# An antibody Fv against a DUF2285 protein from Paracoccus

Target, a DUF2285 domain-containing protein or one domain of it: MQRLPLIENREPAMAREFQDQPPAGDEPTSYDKEQLTLYLRLLDADRDGAGWQEAFEIIFGIDPSEHPERAEKVFTSHLDRAKWLASSGYLELLIAGRG

Starting Fv: VH: QVQLPESGPRLVKPSETLSLTCSVSGESVDYHGVIWTWIRQHPGKGLEWIGNIFFSGRTHYSPSLKTRLTISIDTSKNQFYLRLNSATAADTAVYYCAREDLDYSTNIVPPIGMPVWGQGTTVTVSS VL: DIVMTQSPLSLPVTPGEPASISCRSSQSLLDDNGITLLDWYLQKPGQSPQLLIYLASNRASGVPDRFSGSGSGTYFTLKISRVEAEDVGVYYCMQALQYPSTFGQGTKVEIK

This is the structural model for those sequences.
């Protein structure tokens, strides 16, 4: 059973509303800006090799076992968006006030 | 506990390339909540920020050094690097690597300073 | 580039007494999100710099509560409520609002 050690040292608020998948597009959206912390945590969990169910519960704050197919789609779509934001260079523009 | 030892040649001849390595221990160099940074300090002078690199490989360089400076990351060795081409005596300094942290407590995710520094390595550029 | 100007550049102190260092920026360090991107570092003799204060007023982990930061806009203050002998060194403010990040010239604190 893998843990998310960086997340365990911080207790951010996870009461934000999220969609089943992020809006698509070739540019960052207002949704992406609102979910910036979630994307960063997903990327760290993925790099650490965390199981998606444990990562989902910690990051989204919802028990995945009630709706596991929906939870997995939420997890995967947000991780895919986070990876695209990171590889495109847009994630850095959203992170810092140096913009 | 995270440590950032710097290493590389202590003496560099003018016109040659100054090359330094920061070896990251205690965490992975590709964590997304941090930014890897190089700072230098000329003899008897203050601190100068010279550049950084994000986990994505994107870099930012001090404008005064931008044409000669390359910062890179090697995730397989858990290291990041400084290359400064065409060295001159003005590049003589103590060089530090540092980790800049990002605050995940809000969606703003601001930089919150550099809590982790290497011990510094002195590089002299001289004939 | 944002110019950071510290005052005083040299600060002789007596242990047990308060000390105050100021830092002025050539433009506001407040970003569009209401965050003030000003940090303070201490470089003790023969050591690497260490983070003291981030975002103008937050103490870094392990930093004693005798250190405090305040200020906004273009003017910032680091205070030591009771100086101890271990507090000697050079103090730097740094802005992280714009690239390149820039430091003040430093304030050398020493026992008189």
């Amino acid at each position: 059973m893998q843990r998310l050690p960086l997340i365990e040292n911080r207790e951010p608020a996870m009461a934000r509303e999220f969609q089943d998948q992020p809006p698509a597009g070739d540019e960052p959206t207002s949704y992406d800006k609102e979910q910036l912390t979630l994307y960063l945590r997903l990327l760290d969990a993925d790099r650490d090799g965390a199981g998606w169910q444990e990562a989902f519960e910690i990051i989204f704050g919802i028990d995945p076992s009630e709706h596991p197919e929906r939870a997995e789609k939420v997890f995967t779509s947000h991780l895919d968006r986070a990876k695209w934001l990171a590889s495109s260079g847009y994630l850095e523009l959203l992170i810092a006030g140096r913009g | 506990q995270v440590q950032l030892p710097e290493s590389g040649p202590r003496l560099v001849k003018p016109s040659e390339t100054l090359s330094l390595t920061c070896s990251v221990s205690g965490e992975s160099v590709d964590y997304h909540g941090v930014i890897w940074t190089w700072i230098r300090q000329h003899p008897g002078k203050g601190l100068e920020w010279i550049g950084n690199i994000f986990f994505s490989g994107r870099t930012h360089y001090s404008p005064s050094l931008k044409t000669r400076l390359t910062i890179s990351i090697d995730t397989s060795k858990n290291q990041f690097y400084l290359r400064l081409n065409s060295a001159t005596a003005a590049d003589t300094a103590v060089y530090y690597c540092a980790r800049e942290d990002l605050d995940y407590s809000t969606n703003i995710v601001p930089p919150i300073g550099m809590p982790v520094w290497g011990q510094g390595t002195t590089v002299t550029v001289s004939s | 580039d944002i110019v950071m100007t510290q005052s005083p550049l040299s600060l002789p102190v007596t242990p047990g007494e308060p000390a105050s260092i100021s830092c002025r920026s050539s433009q506001s360090l407040l970003d569009d999100n209401g965050i003030t991107l000003l940090d303070w570092y201490l470089q003790k003799p023969g050591q690497s710099p260490q983070l003291l204060i981030y975002l103008a007023s937050n103490r870094a982990s392990g930093v004693p509560d005798r250190f405090s930061g305040s200020g906004s806009g273009t003017y910032f203050t680091l205070k030591i409520s009771r100086v101890e002998a271990e507090d000697v060194g050079v103090y730097y403010c740094m802005q992280a609002l714009q690239y390149p990040s820039t430091f003040g010239q430093g304030t050398k604190v020493e026992i008189k």

The site combined the helical residues L36, T37, L40, R41, L43, D44, R47, A86, L91 and E92 with loops that included R10, R16 and I95 to R98. Heavy-chain loops covered most of it, while CDR-L3 met R98.

H: and L: mark the antibody's heavy and light chains, numbered sequentially, and unprefixed residues belong to the target. All structures and effects described here were computed, and none was confirmed by experiment.

## 1. H:V109I

H:V109, in CDR-H3, rested against L36 and L40. With isoleucine, predicted binding was unchanged from the starting design. The longer side chain also reached I95, but backbone hydrogen bonds from CDR-H1 to R47 and D44 disappeared, perhaps offsetting the gain.

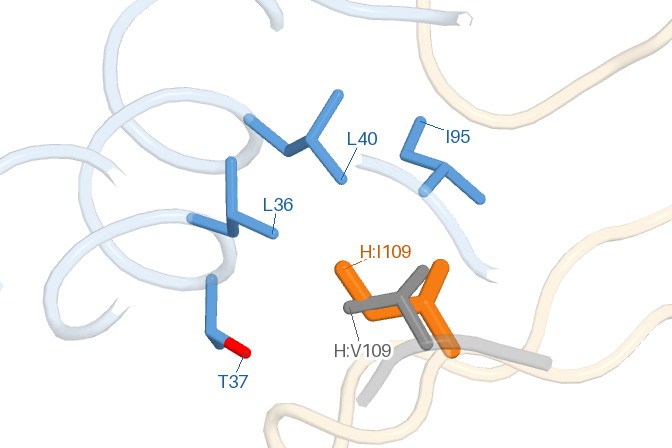
H:V109I with L36, T37, L40 and I95, showing the old side chain in gray, the new in orange and target residues in blue. Here and below, any dashes link polar atoms that lie close in one sampled model; the text counts only contacts that most of the models share.

## 2. H:S56M

In CDR-H2, H:S56 formed a hydrogen bond with E92. Methionine left predicted affinity about level. It gave up that bond and touched A86, apparently an even trade of polar for hydrophobic contact.

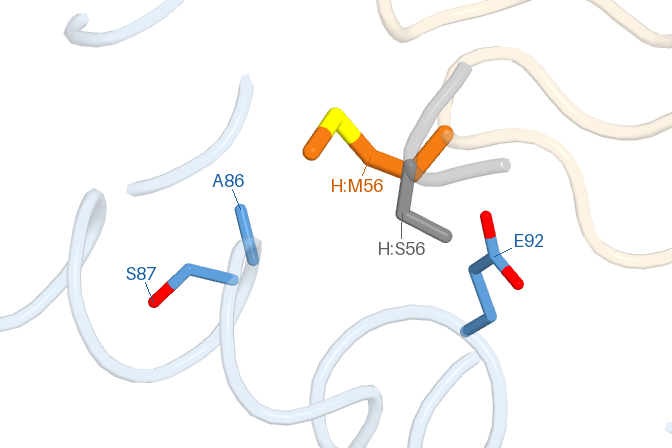
H:S56M with A86, S87 and E92.

## 3. H:L102R and H:I108L

Within CDR-H3, H:L102 lay against I95, while H:I108 only grazed L36, L94 and I95. The variant underperformed in silico and could not be placed reliably on the target. A charge beside hydrophobic I95 may have been unfavorable, but neither mutation was tested alone.

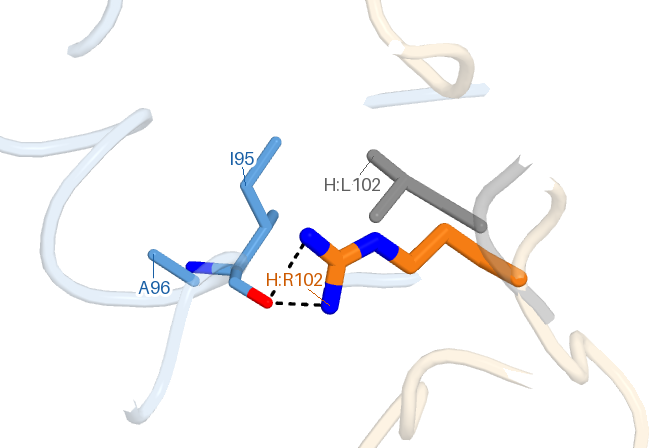
H:L102R with I95 and A96.

## 4. L:A96E

The backbone of L:A96, in CDR-L3, was hydrogen-bonded to R98. Computed binding held steady with glutamate. A salt bridge to R98 replaced the bond, perhaps adding little because H:E100 already paired with that arginine.

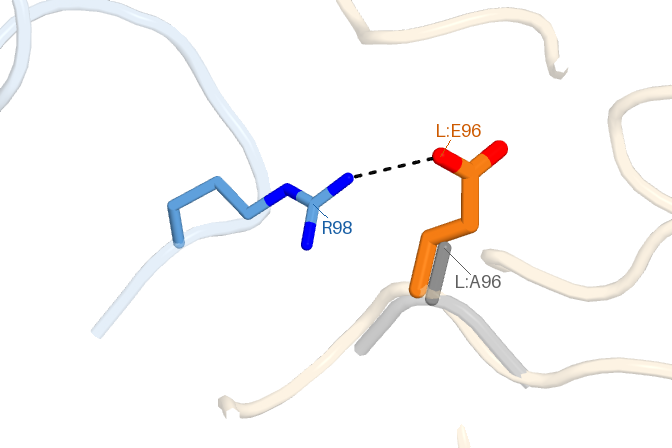
L:A96E with R98.

## 5. H:T106D and L:A96S

H:T106, in CDR-H3, brushed T37, and L:A96 held R98 through its backbone. Predicted affinity rose, making this variant the running best.

H:D106 formed a backbone hydrogen bond with T37, and L:S96 bonded to R98 through both backbone and side chain. Elsewhere, H:V109 gained a backbone-to-backbone bond with target A96, and L:D31 bonded to the G97 backbone. A firmer hold on this target loop probably outweighed the backbone bonds lost from CDR-H1, though the credit could not be divided between the mutations.

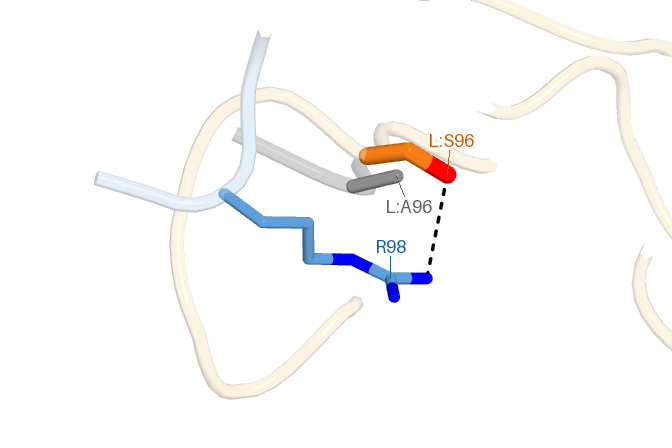
L:A96S with R98.

## 6. H:V109I

H:V109 now combined contact with L36 and L40 with its backbone bond to A96. On this background, isoleucine reduced predicted binding. It again reached I95, but the A96 bond and the light chain's contacts with G97 were lost. The added bulk plausibly disturbed a pairing that had been absent when the same mutation was neutral.

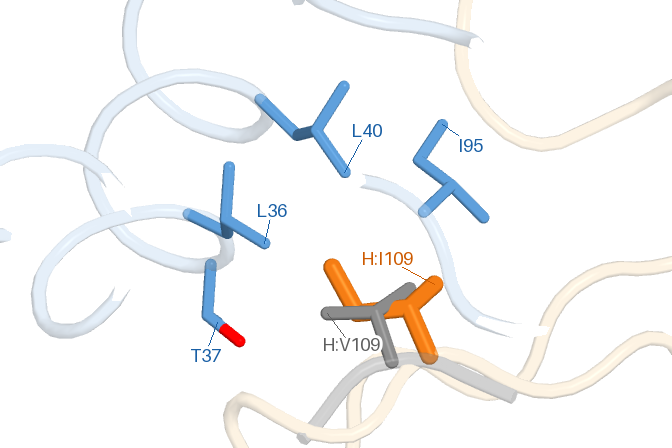
H:V109I with L36, T37, L40 and I95.

## 7. H:V109I and L:S101D

H:V109 still held L36, L40 and A96, while L:S101, in CDR-L3, was hydrogen-bonded to R98. Computed binding went down. L:D101 made a salt bridge with R98, but the backbone bonds to A96 and G97 vanished again, as did a bond from L:S96 to R98. The new charge pair apparently did not compensate for the isoleucine.

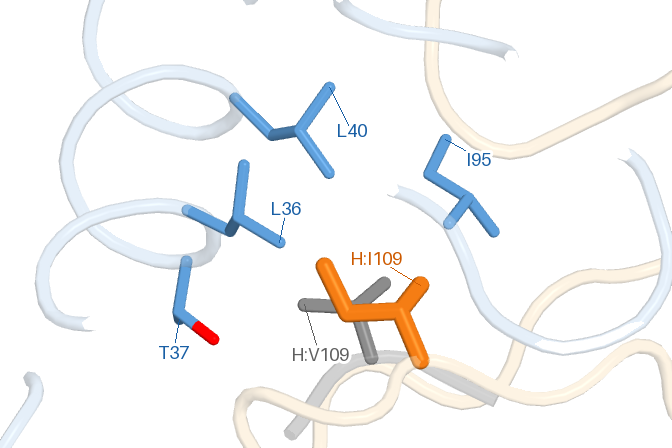
H:V109I with L36, T37, L40 and I95.

## 8. H:Y104H

H:Y104, in CDR-H3, leaned on L40 and R41 and made a backbone hydrogen bond with R41. Predicted affinity was lower with histidine. It kept L40 and found the A13 backbone but let go of R41, and bonds to A96 and R98 were lost elsewhere. The smaller ring probably covered the helix less well.

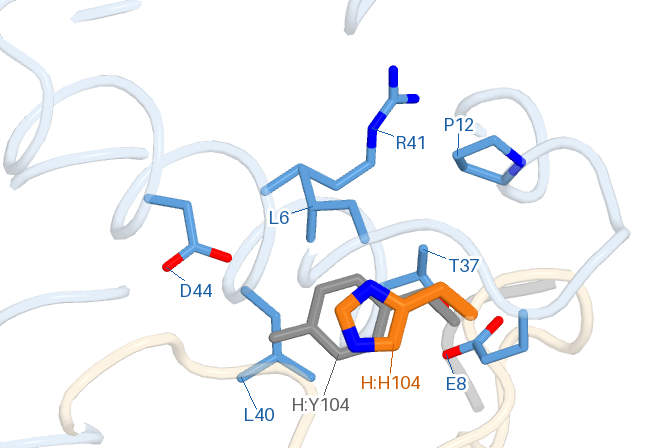
H:Y104H with target residues including T37, L40, R41 and D44.

## 9. H:L102F and H:S105I

H:L102 touched I95, whereas H:S105, also in CDR-H3, had no consistent partner. Predicted affinity fell sharply, and no dependable binding arrangement emerged. Two bulkier side chains may have crowded the loop, but there were no reliable contacts to explain the result or implicate either one.

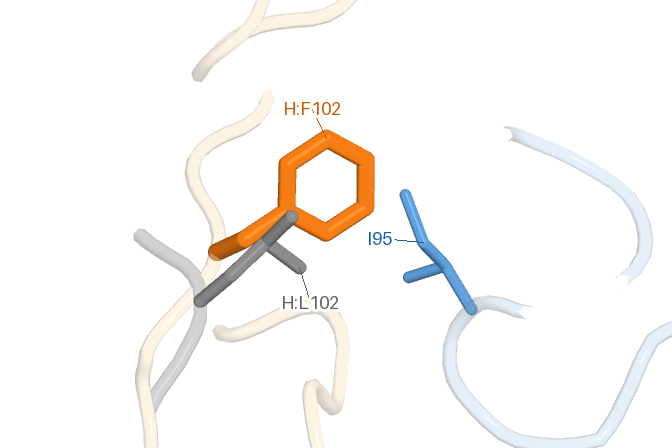
H:L102F with I95.

## 10. H:P110T

H:P110, in CDR-H3, made only glancing contact with target A96. The threonine variant outperformed the running best in silico and took its place.

Threonine itself hardly touched A96, but the antibody shifted on the target. H:H32 gained contact with L40 and D44 and a hydrogen bond to the L40 backbone, while L:Y99 lost its bond to R98. Proline restricts the backbone, so removing it may have let the antibody settle more closely against the helix.

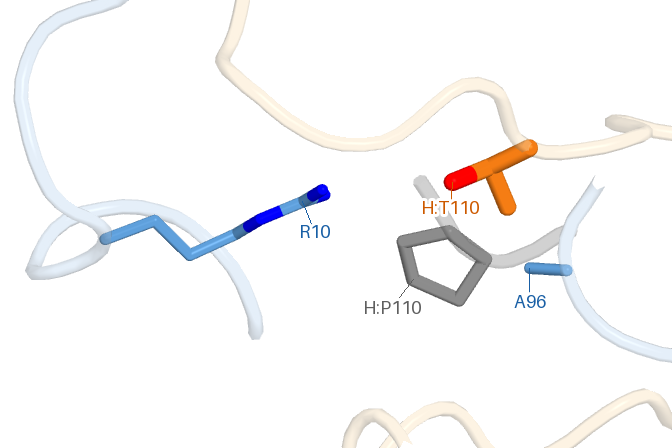
H:P110T with R10 and A96.

## 11. H:H32G and H:V109E

H:H32, in CDR-H1, lay against L40, L43 and D44, with hydrogen bonds to D44 and the L40 backbone. H:V109 contacted L36, T37, L40 and I95 and bonded to A96. Predicted binding was greatly reduced, and the variant's position on the target was uncertain. Glycine removed a well-connected ring, and glutamate put a charge at a hydrophobic patch, so either could have been responsible.

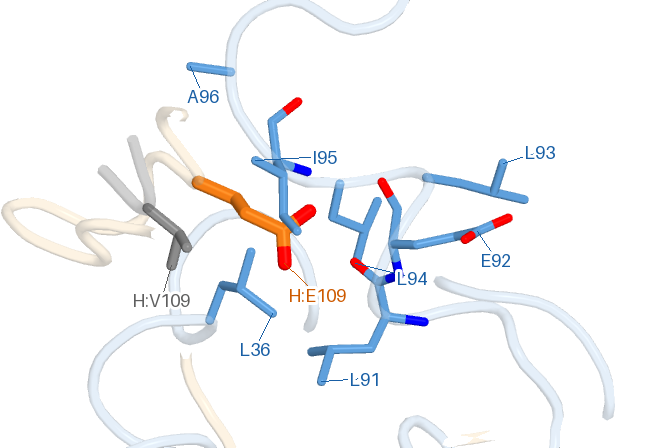
H:V109E, laid onto the earlier design's pose, with L36 and L91 to A96.

## 12. H:Y104N and L:D31H

H:Y104 now spanned T37, L40, R41 and D44, with hydrogen bonds to the last two. L:D31, in CDR-L1, bonded to the G97 backbone. Computed binding dropped steeply.

H:N104 kept only T37 and the backbone bond with R41, and H:H32 lost L40. L:H31 preserved the G97 bond and added contact with A96. Losing the tyrosine ring seemed the likelier cause, consistent with H:Y104H, although this pair could not establish it.

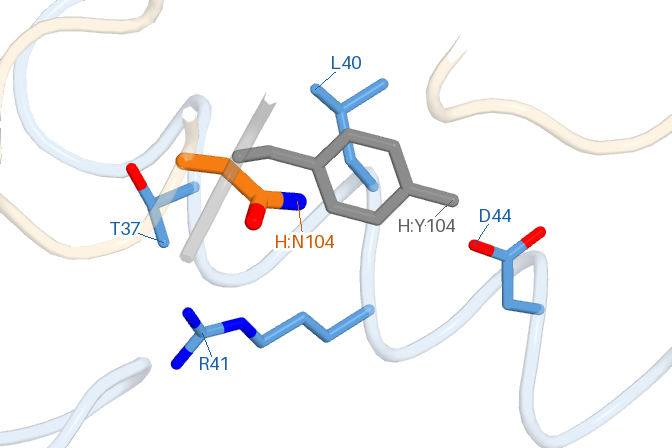
H:Y104N with T37, L40, R41 and D44.

## 13. L:N58I

L:N58, in CDR-L2, had no lasting contact with the target. Isoleucine made no clear difference to predicted affinity. It reached I7, outside the main site, while CDR-H3 lost contacts with L40, R41 and I95 and CDR-H2 gained others. These changes may have cancelled out.

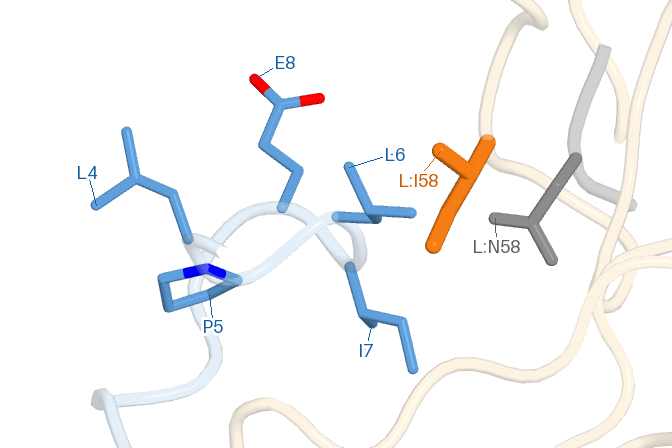
L:N58I with target residues L4 to E8.

## 14. L:L37F

L:L37, in CDR-L1, just skimmed G97. Predicted binding was improved with phenylalanine, and the variant became the running best. The ring lay against A96 and G97, H:P111 gained contact with R98, and L:Y99 recovered its hydrogen bond to R98. Alanine and glycine leave the backbone exposed, which probably suited a broad, flat side chain.

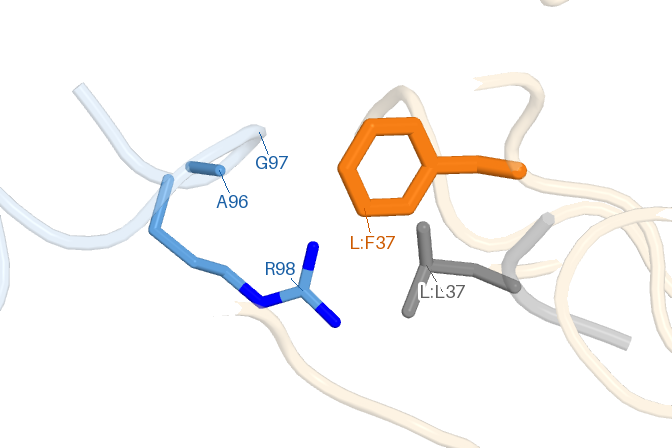
L:L37F with A96, G97 and R98.

## 15. L:I35T

Also in CDR-L1, L:I35 was in light contact with target A96. Predicted affinity fell with threonine. The smaller, polar residue had no steady partner, and L:Y99 lost its bond to R98. Isoleucine may have helped support the neighboring loops despite touching so little of the target.

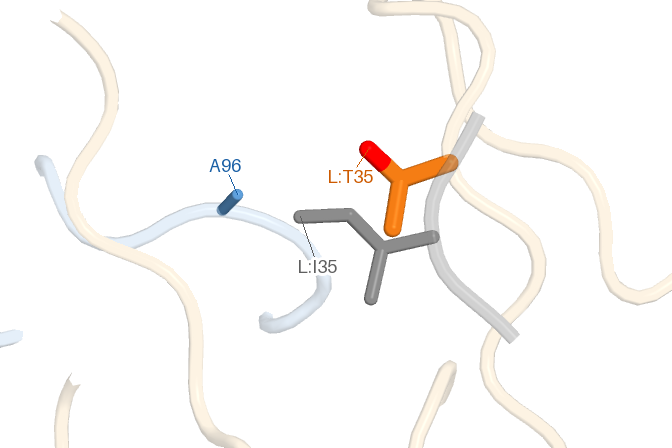
L:I35T with A96.

## 16. L:S101D

By this stage, L:S101 no longer contacted the target consistently. Aspartate left predicted binding essentially unchanged. It formed a salt bridge with R98, but L:S96 and L:Y99 lost their hydrogen bonds to that residue. The acid seemed to displace existing partners of the arginine for no net gain.

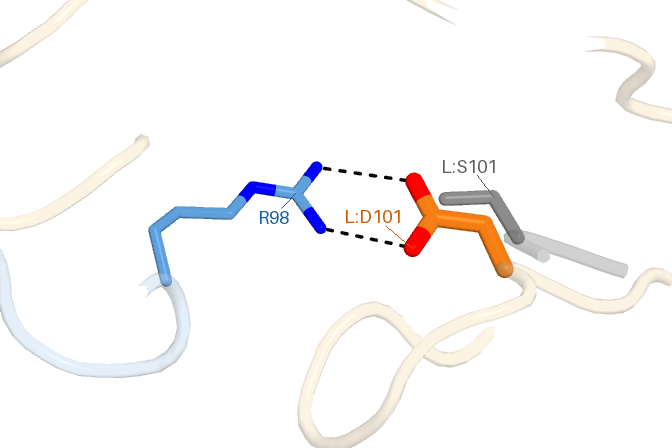
L:S101D with R98.

## The resulting design

The best design overall was variant 14, carrying H:T106D, H:P110T, L:L37F and L:A96S. Its predicted affinity was far higher than that of the starting Fv, although confidence in the modelled interface was only moderate.

Final Fv: VH: QVQLPESGPRLVKPSETLSLTCSVSGESVDYHGVIWTWIRQHPGKGLEWIGNIFFSGRTHYSPSLKTRLTISIDTSKNQFYLRLNSATAADTAVYYCAREDLDYSDNIVTPIGMPVWGQGTTVTVSS VL: DIVMTQSPLSLPVTPGEPASISCRSSQSLLDDNGITFLDWYLQKPGQSPQLLIYLASNRASGVPDRFSGSGSGTYFTLKISRVEAEDVGVYYCMQSLQYPSTFGQGTKVEIK

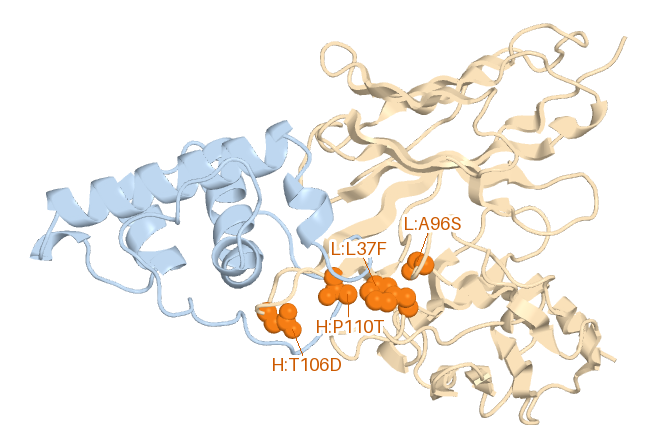
The whole final complex, with the target in pale blue, the binder in pale orange and side chains that differ from the start as orange spheres.

## What the target wants from a binder

Along the helix from L36 to R47, the predictions favored rings that could also form hydrogen bonds: tyrosine at H:104 and histidine at H:32, both reaching L40 and D44. The hydrophobic patch of L36, L40 and I95 suited a compact valine at H:109, with leucine at H:102 beside I95.

At A96 to R98, they favored backbone hydrogen bonds, an aromatic ring at L:37 and a hydrophobic residue at L:35. Threonine was preferred to proline at H:110, and H:D106 and L:S96 helped as a pair. R98 was served by H:E100, L:S96 and L:Y99, and extra acids nearby brought no predicted gain.

The predictions argued against shrinking H:104 or enlarging H:109. Charge at the hydrophobic patch, glycine at H:32 and added bulk at H:102 and H:105 also looked risky, though these were seen only in paired mutations.